The target was an OmpH family outer membrane protein from the Bacteroidota/Chlorobiota group.

Target sequence: MMRFLSLLAAVLLAAAPASAQQRIAHVDTEAVMQRLPEFQSAQQEVNRLTSQYQAEVDALIREAEALEQEYAARELLYTDQERETKQNEITAKRSEADALRRRYFGPQGELVRQQQSTLRPIQERVLDAVETVADEAGYDYVFDRAGEIVFLYAKSQYDLTERVLDELGVTTTRAGGGL

Starting minibinder sequence: MSRRRRRLLRRLRSSLEALKRARSSRGKKRASSAFFLLLGRVYKEVGDDEEVDDALYEAYVAYVRALQ

The predicted pose of the binder on its target:
């Protein structure tokens, strides 16, 4: 009887739940994004538009600078009315340049709209891949290391970054393929 | 301007400096992608503020030049 009770107690202790803790992983979504061909293409397109828009703004600034140089060279020859007209022309050209800069580069501008429209479907695809990998691996939460939360430490065994890349069809062939 | 917006702008400037210092092709690619994504977040948080608009414009110009 004593040996059966001791064995039963040992079995019950061994059968106790190992953990009730939630399973948590992490992913570097920024590293995932930069490995995707469509992200690289989106970035190149936005960079090209940025250069184009900058050149257009710079052209208006150069026009304003030319008007200012003409004004400085001829100022003493102007009547009061001619001076006022030239000053208004310079102000109008500077305002035109500033308005174009805000149209292209402002918070509601064309550049940010293009960036968001090209990135949104890529971000959704990454999040879908994270969900698939997390479900298959049995994780309850996945934190983004590229997010706002600062991680002082995260164990590499819980890093899903490479598995998310595999899910997205991005090979991690190091030496054989791409060298 | 909120404390969060100031923090994001400081991160943006730091990210741009990292891009300027990068010398390897892989380091430049990683730094440029980091800046590009962070810039999109800053735009989402920024209102119509003239001082911030100028800072964003200068950051974009510097970014494109650093890629050349």
């Amino acid at each position: 009887m004593m040996r059966f009770l001791s064995l039963l107690a040992a079995v019950l202790l061994a059968a106790a739940p190992a953990s009730a803790q939630q399973r948590i992983a992490h992913v570097d979504t920024e590293a995932v994004m930069q490995r995707l061909p469509e992200f690289q293409s989106a970035q190149q397109e936005v960079n090209r538009l940025t250069s184009q828009y900058q050149a257009e703004v710079d052209a208006l600034i150069r026009e304003a600078e030319a008007l200012e140089q003409e004004y400085a060279a001829r100022e003493l020859l102007y009547t009061d009315q001619e001076r006022e007209t030239k000053q208004n022309e310079i102000t109008a050209k500077r305002s035109e340049a500033d308005a174009l800069r805000r149209r292209y580069f402002g918070p509601q501008g064309e550049l940010v709209r293009q960036q968001q429209s090209t990135l949104r479907p890529i971000q959704e695809r990454v999040l879908d891949a994270v969900e698939t990998v997390a479900d298959e691996a049995g994780y309850d939460y996945v934190f983004d290391r590229a997010g706002e939360i600062v991680f002082l430490y995260a164990k590499s065994q819980y890093d899903l970054t490479e598995r998310v890349l595999d899910e997205l069809g991005v090979t991690t062939t190091r030496a054989g393929g791409g060298l | 301007m909120s404390r969060r917006r100031r923090r994001l702008l400081r991160r943006l400037r730091s990210s741009l400096e990292a891009l300027k210092r990068a010398r390897s092709s892989r380091g430049k690619k990683r730094a440029s992608s980091a800046f590009f994504l962070l810039l999109g977040r800053v735009y989402k948080e920024v209102g119509d503020d003239e001082e911030v608009d100028d800072a964003l414009y200068e950051a974009y110009v510097a970014y494109v030049r650093a890629l050349q």

All structures and binding effects described here were computed rather than measured.

## Variant 1: positions 30, 41 and 60

Tyrosines in place of Arg30 and Arg41 in the binder, with glutamate in place of Tyr60, greatly weakened predicted binding. No reliable complex could be modelled. Arg41 had formed a salt bridge with target Glu148, and Tyr60 had rested against target Thr50, Phe105 and Leu111. A charge may have suited that largely nonpolar patch poorly, but the mutations were not separated. The starting design remained the reference, the best design so far.

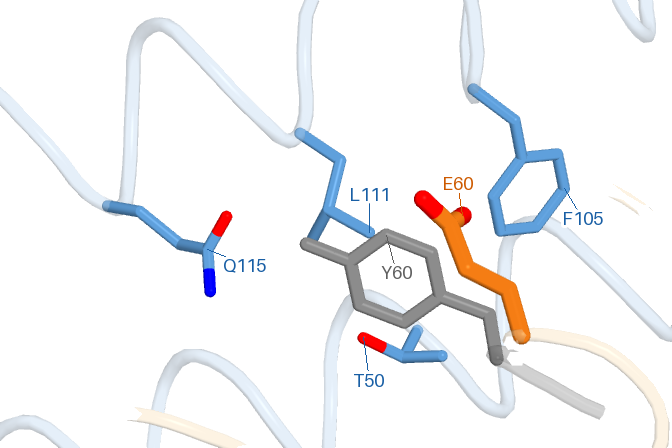
Glutamate (orange) in place of Tyr60 (gray), with target Thr50, Phe105, Leu111 and Gln115 (blue). Dashes in these pictures mark polar contacts in a single prediction; the text counts only contacts that most of the models share.

## Variant 2: positions 36, 37 and 43

With threonine in place of Phe36, glutamate in place of Leu37 and arginine in place of Tyr43, the binder ended up binding far worse in the prediction. Again its placement was uncertain. The original side chains, all on helix 2, had covered target Met33, Phe39, Val46, Val112 and Leu119, a hydrophobic surface that polar replacements probably matched badly.

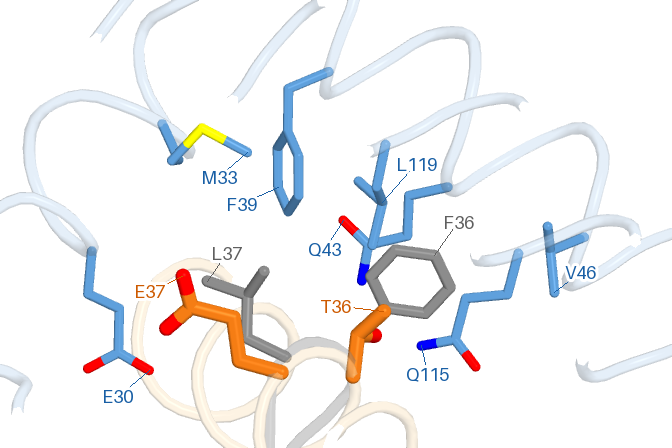
Threonine in place of Phe36 and glutamate in place of Leu37, overlaid on the earlier pose, with target Met33, Phe39, Val46 and Leu119.

## Variant 3: position 63

Phenylalanine in place of Tyr63 rendered the modelled binder less potent at binding. The ring still lay against target Asn47, but without the hydroxyl it lost its hydrogen bonds to target Gln43 and Asn47. New contacts elsewhere apparently did not compensate.

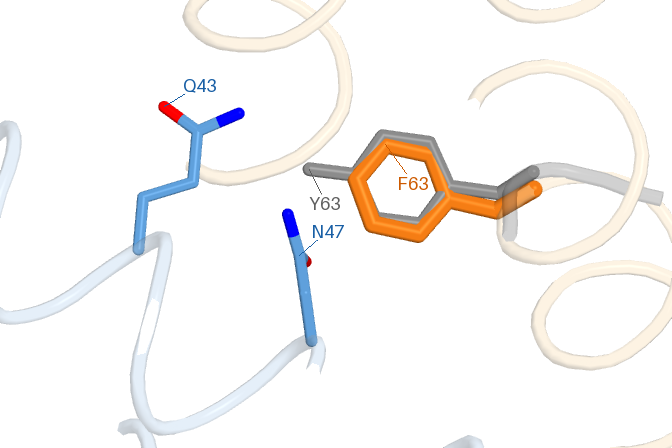
Phenylalanine in place of Tyr63, with target Gln43 and Asn47.

## Variant 4: positions 34 and 53

According to the prediction, the variant with serine in place of Ala34 and phenylalanine in place of Asp53 bound better than the reference. Asp53 had leaned on target Pro107, whereas the new ring reached target Arg101, Arg102, Phe105 and Gly106. Ser34 only grazed the target, so broader packing seemed the likelier cause, although neither mutation was tested alone. Both were carried forward.

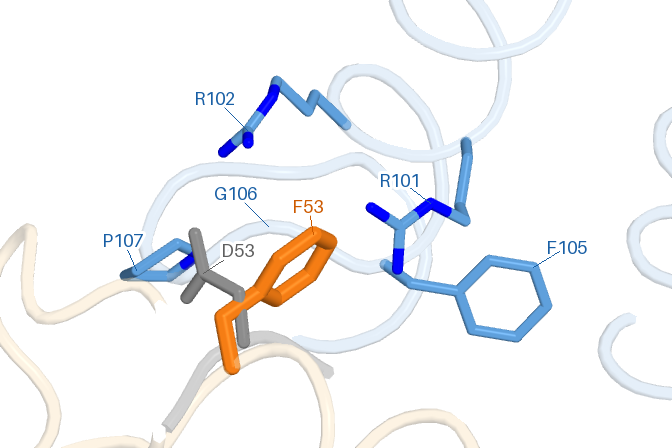
Phenylalanine in place of Asp53, with target Arg101, Arg102, Phe105, Gly106 and Pro107.

## Variant 5: positions 4, 57 and 60

Where asparagine stood in place of Arg4, valine in place of Tyr57 and serine in place of Tyr60, predicted affinity climbed. The contacts did not readily explain this. Position 4 lost its salt bridge to target Glu148, position 57 its hydrogen bond to target Gln54, and position 60 most of its packing. Binder Leu37, Lys44 and Val64 gained contacts, perhaps because smaller side chains let the helices settle differently. This variant became the reference.

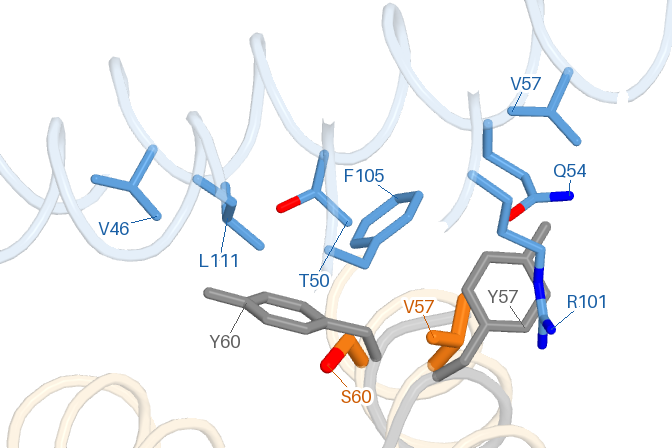
Valine in place of Tyr57 and serine in place of Tyr60, with target Thr50, Gln54, Arg101, Phe105 and Leu111.

## Variant 6: position 40

Leucine in place of Gly40 was expected to weaken binding greatly. The leucine met target Gln115, but binder Phe36 lost its backbone hydrogen bond to that residue, and binder Leu37 lost its packing against target Met33 and Leu119. Glycine, lacking a side chain, probably allowed a close approach that leucine obstructed.

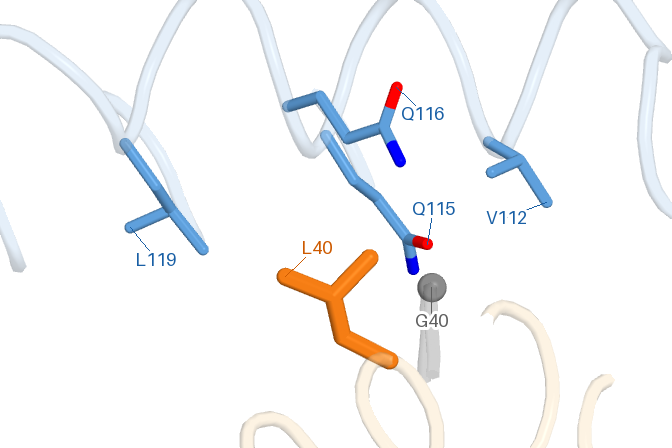
Leucine in place of Gly40, with target Val112, Gln115, Gln116 and Leu119.

## Variant 7: positions 29, 30 and 34

Leucine in place of Lys29, histidine in place of Arg30 and tyrosine in place of Ser34 sharply weakened computed binding. The hydrogen bond from Ser34 to target Glu30 disappeared, and the new side chains merely brushed the target. Binder Ser32 also lost its backbone hydrogen bond to target Gln43. These losses may have outweighed a new salt bridge from binder Arg11 to target Glu30.

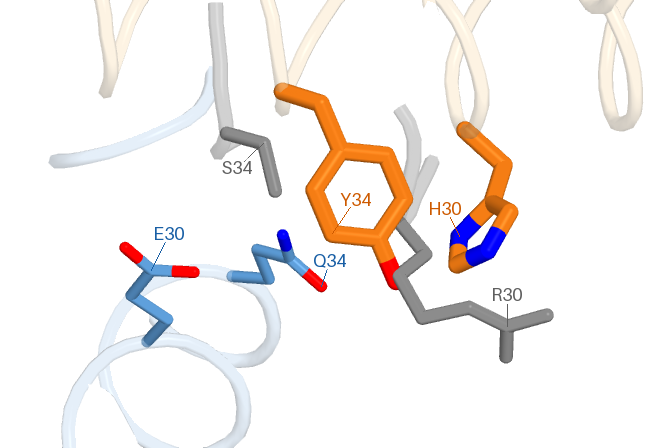
Tyrosine in place of Ser34 and histidine in place of Arg30, with target Glu30 and Gln34.

## Variant 8: position 37

With tyrosine in place of Leu37, the binder ended up binding better in the model. Like leucine, the ring lay against target Glu30, Met33 and Phe39, though no longer against Leu119. The benefit may have been indirect: binder Arg11 paired with target Glu30 and the backbone of binder Gly40 hydrogen-bonded to target Gln116, although binder Arg41 lost its salt bridge. Tyr37 was kept.

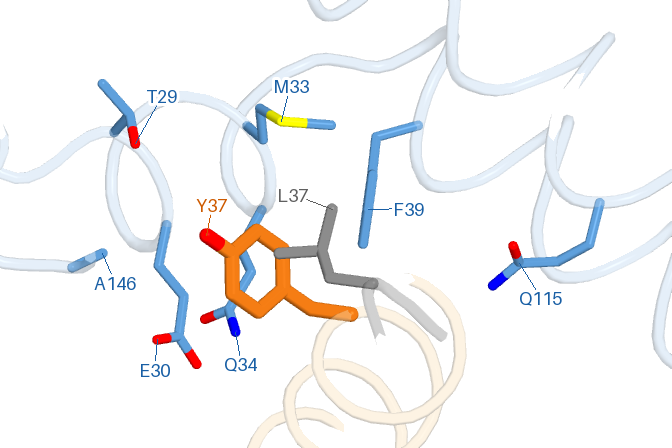
Tyrosine in place of Leu37, with target Glu30, Met33 and Phe39.

## Variant 9: positions 39, 44 and 63

Alanine in place of Leu39, arginine in place of Lys44 and leucine in place of Tyr63 rendered predicted binding much weaker. Leu39 had made little contact, but Lys44 had packed against target Gln116, which arginine did not. Leu63 could not supply the tyrosine's hydrogen bonds, a loss that echoed variant 3 and probably contributed.

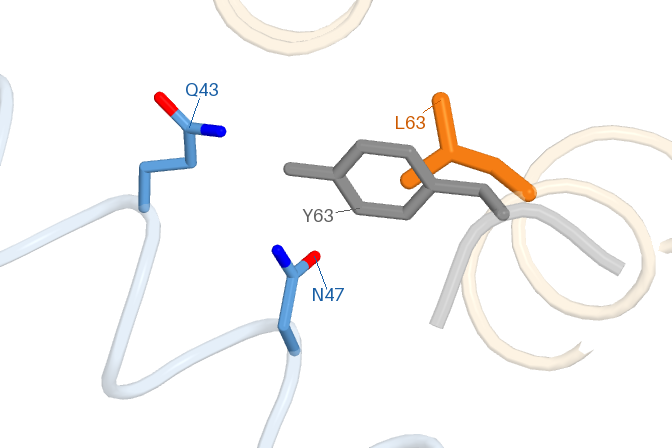
Leucine in place of Tyr63, with target Gln43 and Asn47.

## Variant 10: position 63

According to the prediction, phenylalanine in place of Tyr63, now made in the current reference, gave far worse binding. The hydrogen bonds vanished as before, and this time the ring only skimmed target Gln43 and Asn47. A penalty in two backgrounds suggested that the hydroxyl anchored helix 3 to these amides.

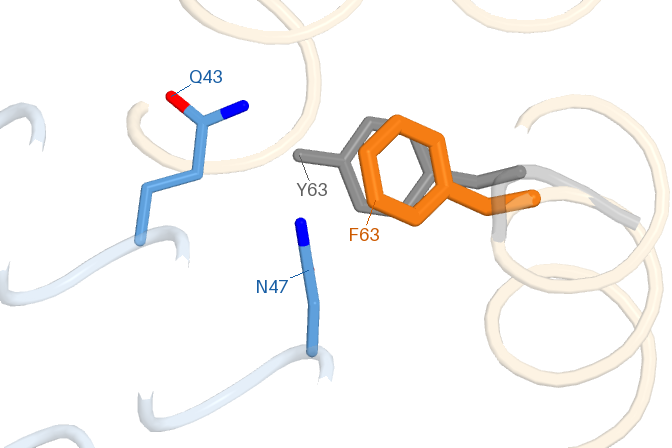
Phenylalanine in place of Tyr63, with target Gln43 and Asn47.

## Variant 11: position 57

Where tyrosine was put in place of binder Val57, computed affinity climbed. Valine had packed only against target Phe105, whereas tyrosine also reached target Arg101 and Gln54, hydrogen-bonding to the latter. This reversal was retained. It illustrated that one member of a favorable set of mutations, as in variant 5, need not be the best choice for its position.

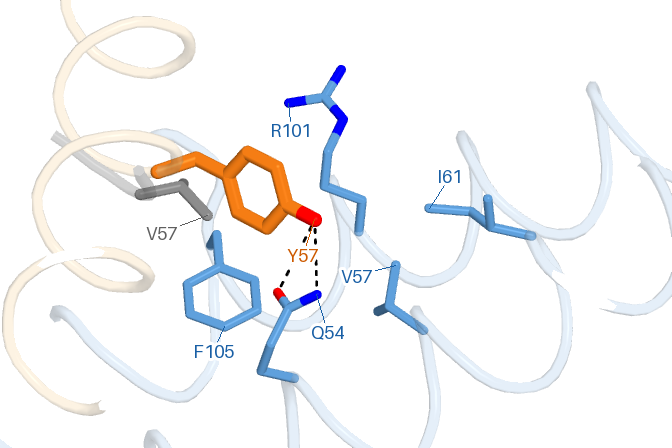
Tyrosine in place of binder Val57, with target Gln54, Arg101 and Phe105.

## Variant 12: positions 43 and 57

Phenylalanine in place of Tyr43, with glutamate in place of Tyr57, was expected to leave binding about as it was. Phe43 kept the contacts with target Val112 and Gln115 and added Leu111. Glu57 gave up the hydrogen bond to target Gln54 but formed a salt bridge with target Arg101. Gains and losses may have balanced, and the reference was unchanged.

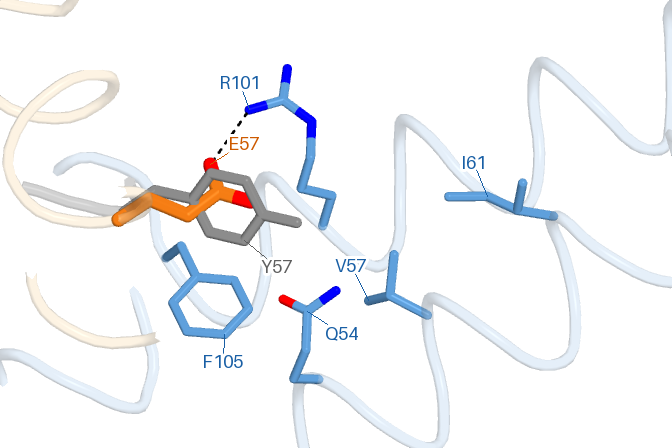
Glutamate in place of Tyr57, with target Gln54, Arg101 and Phe105.

## Variant 13: positions 60 and 63

Phenylalanine in place of Ser60 and histidine in place of Tyr63 greatly weakened modelled binding. Phe60 nestled against target Val46, Thr50 and Leu111, but His63 scarcely reached target Asn47, and binder Lys44 lost its hold on target Gln116 and Gln123. Histidine can form hydrogen bonds but was perhaps too short here; harm from the added bulk at position 60 could not be excluded.

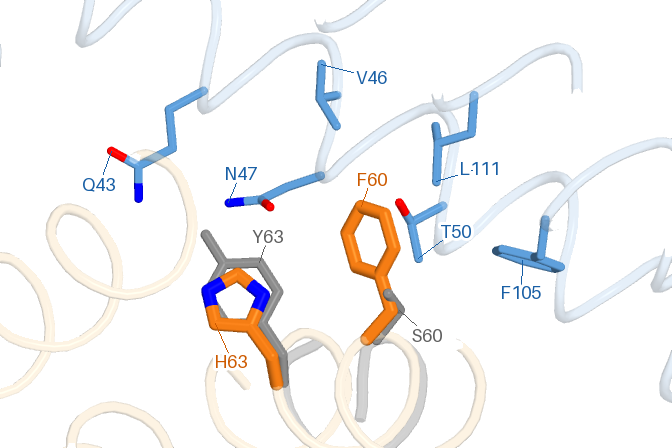
Phenylalanine in place of Ser60 and histidine in place of Tyr63, with target Val46, Asn47, Thr50 and Leu111.

## Variant 14: position 64

With glycine in place of Val64, the binder ended up with worse predicted binding. Packing against target Thr50 was lost, as was the hydrogen bond from neighboring Tyr63 to target Gln43. Glycine also favors helices poorly and may have loosened this end of helix 3.

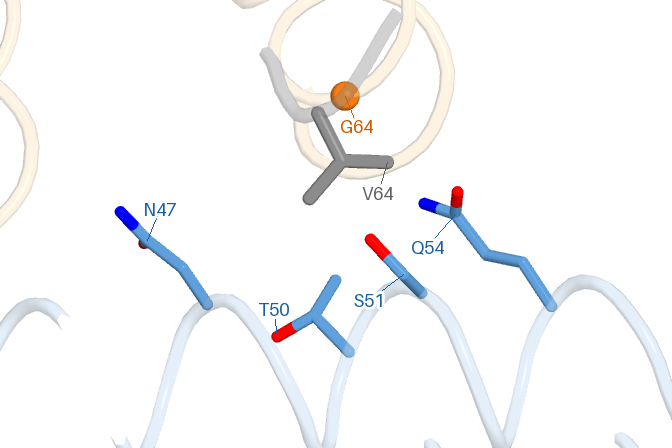
Glycine in place of Val64, with target Asn47, Thr50, Ser51 and Gln54.

## Variant 15: positions 57, 60 and 63

Isoleucine in place of Tyr57, tyrosine in place of Ser60 and asparagine in place of Tyr63 rendered the binder less potent in computed binding. Ile57 kept only the contact with target Phe105, and Asn63 made no lasting contact. Tyr60 rested on target Leu111, apparently too little to offset the hydrogen bonds lost on either side.

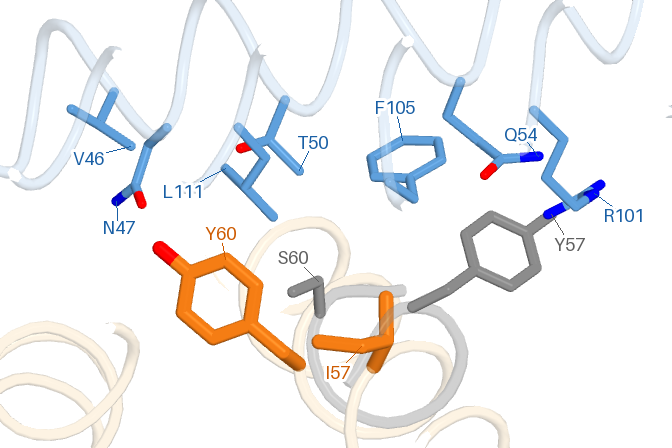
Isoleucine in place of Tyr57 and tyrosine in place of Ser60, with target Gln54, Arg101, Phe105 and Leu111.

## Variant 16: positions 11 and 34

According to the prediction, the variant with lysine in place of Arg11 and alanine in place of Ser34 bound far worse than the reference. Lysine kept the charge but not the salt bridge to target Glu30, possibly for lack of arginine's reach. Position 34 touched the target only lightly either way, but its share of the loss was not isolated.

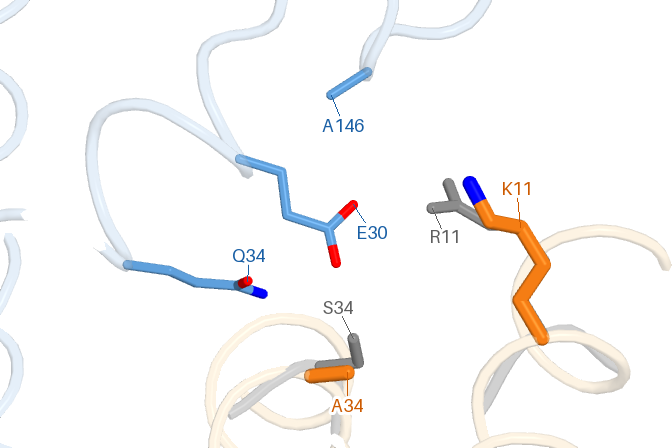
Alanine in place of Ser34 and lysine in place of Arg11, with target Glu30, Gln34 and Ala146.

## The resulting design

Variant 11 was the best overall, with predicted binding far better than at the start. It carried asparagine in place of Arg4, serine in place of Ala34, tyrosine in place of Leu37, phenylalanine in place of Asp53 and serine in place of Tyr60.

Final sequence: MSRNRRRLLRRLRSSLEALKRARSSRGKKRASSSFFYLLGRVYKEVGDDEEVFDALYEASVAYVRALQ

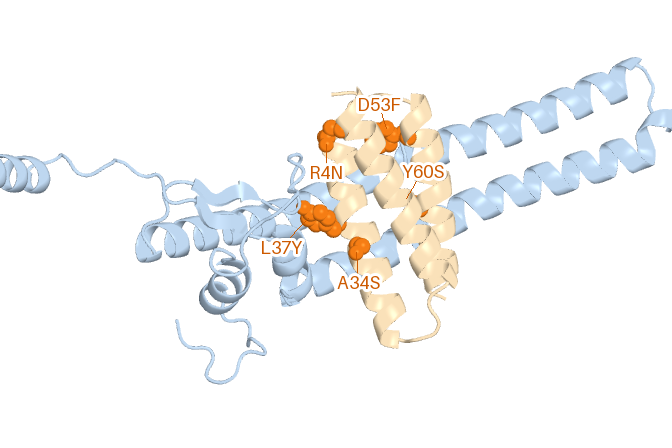
The final complex, with the target pale blue, the binder pale orange and side chains that differ from the start as orange spheres.

The predictions favored a binder that combined aromatic packing with hydrogen bonds to the target's amides. On helix 2, Phe36, Tyr37 and an aromatic residue at position 43 covered the surface around target Met33, Phe39 and Val112, with glycine at binder position 40 apparently leaving room. On helix 3, single mutations supported Tyr63 against target Gln43 and Asn47, Val64 against target Thr50, and Tyr57 against target Gln54 and Phe105, although Glu57 was tolerated alongside Phe43. Support for binder Phe53, serines at positions 34 and 60, and Arg11 opposite target Glu30 came only from combined mutations. Binder Glu50 and Asp54 paired with target Arg102 and Arg101 but were never varied.

The predictions disfavored bulk at binder position 40, glycine at position 64 and every variant that replaced Tyr63. Less certainly, they disfavored charged or small polar residues at positions 36, 37 and 43, and a charge at position 60.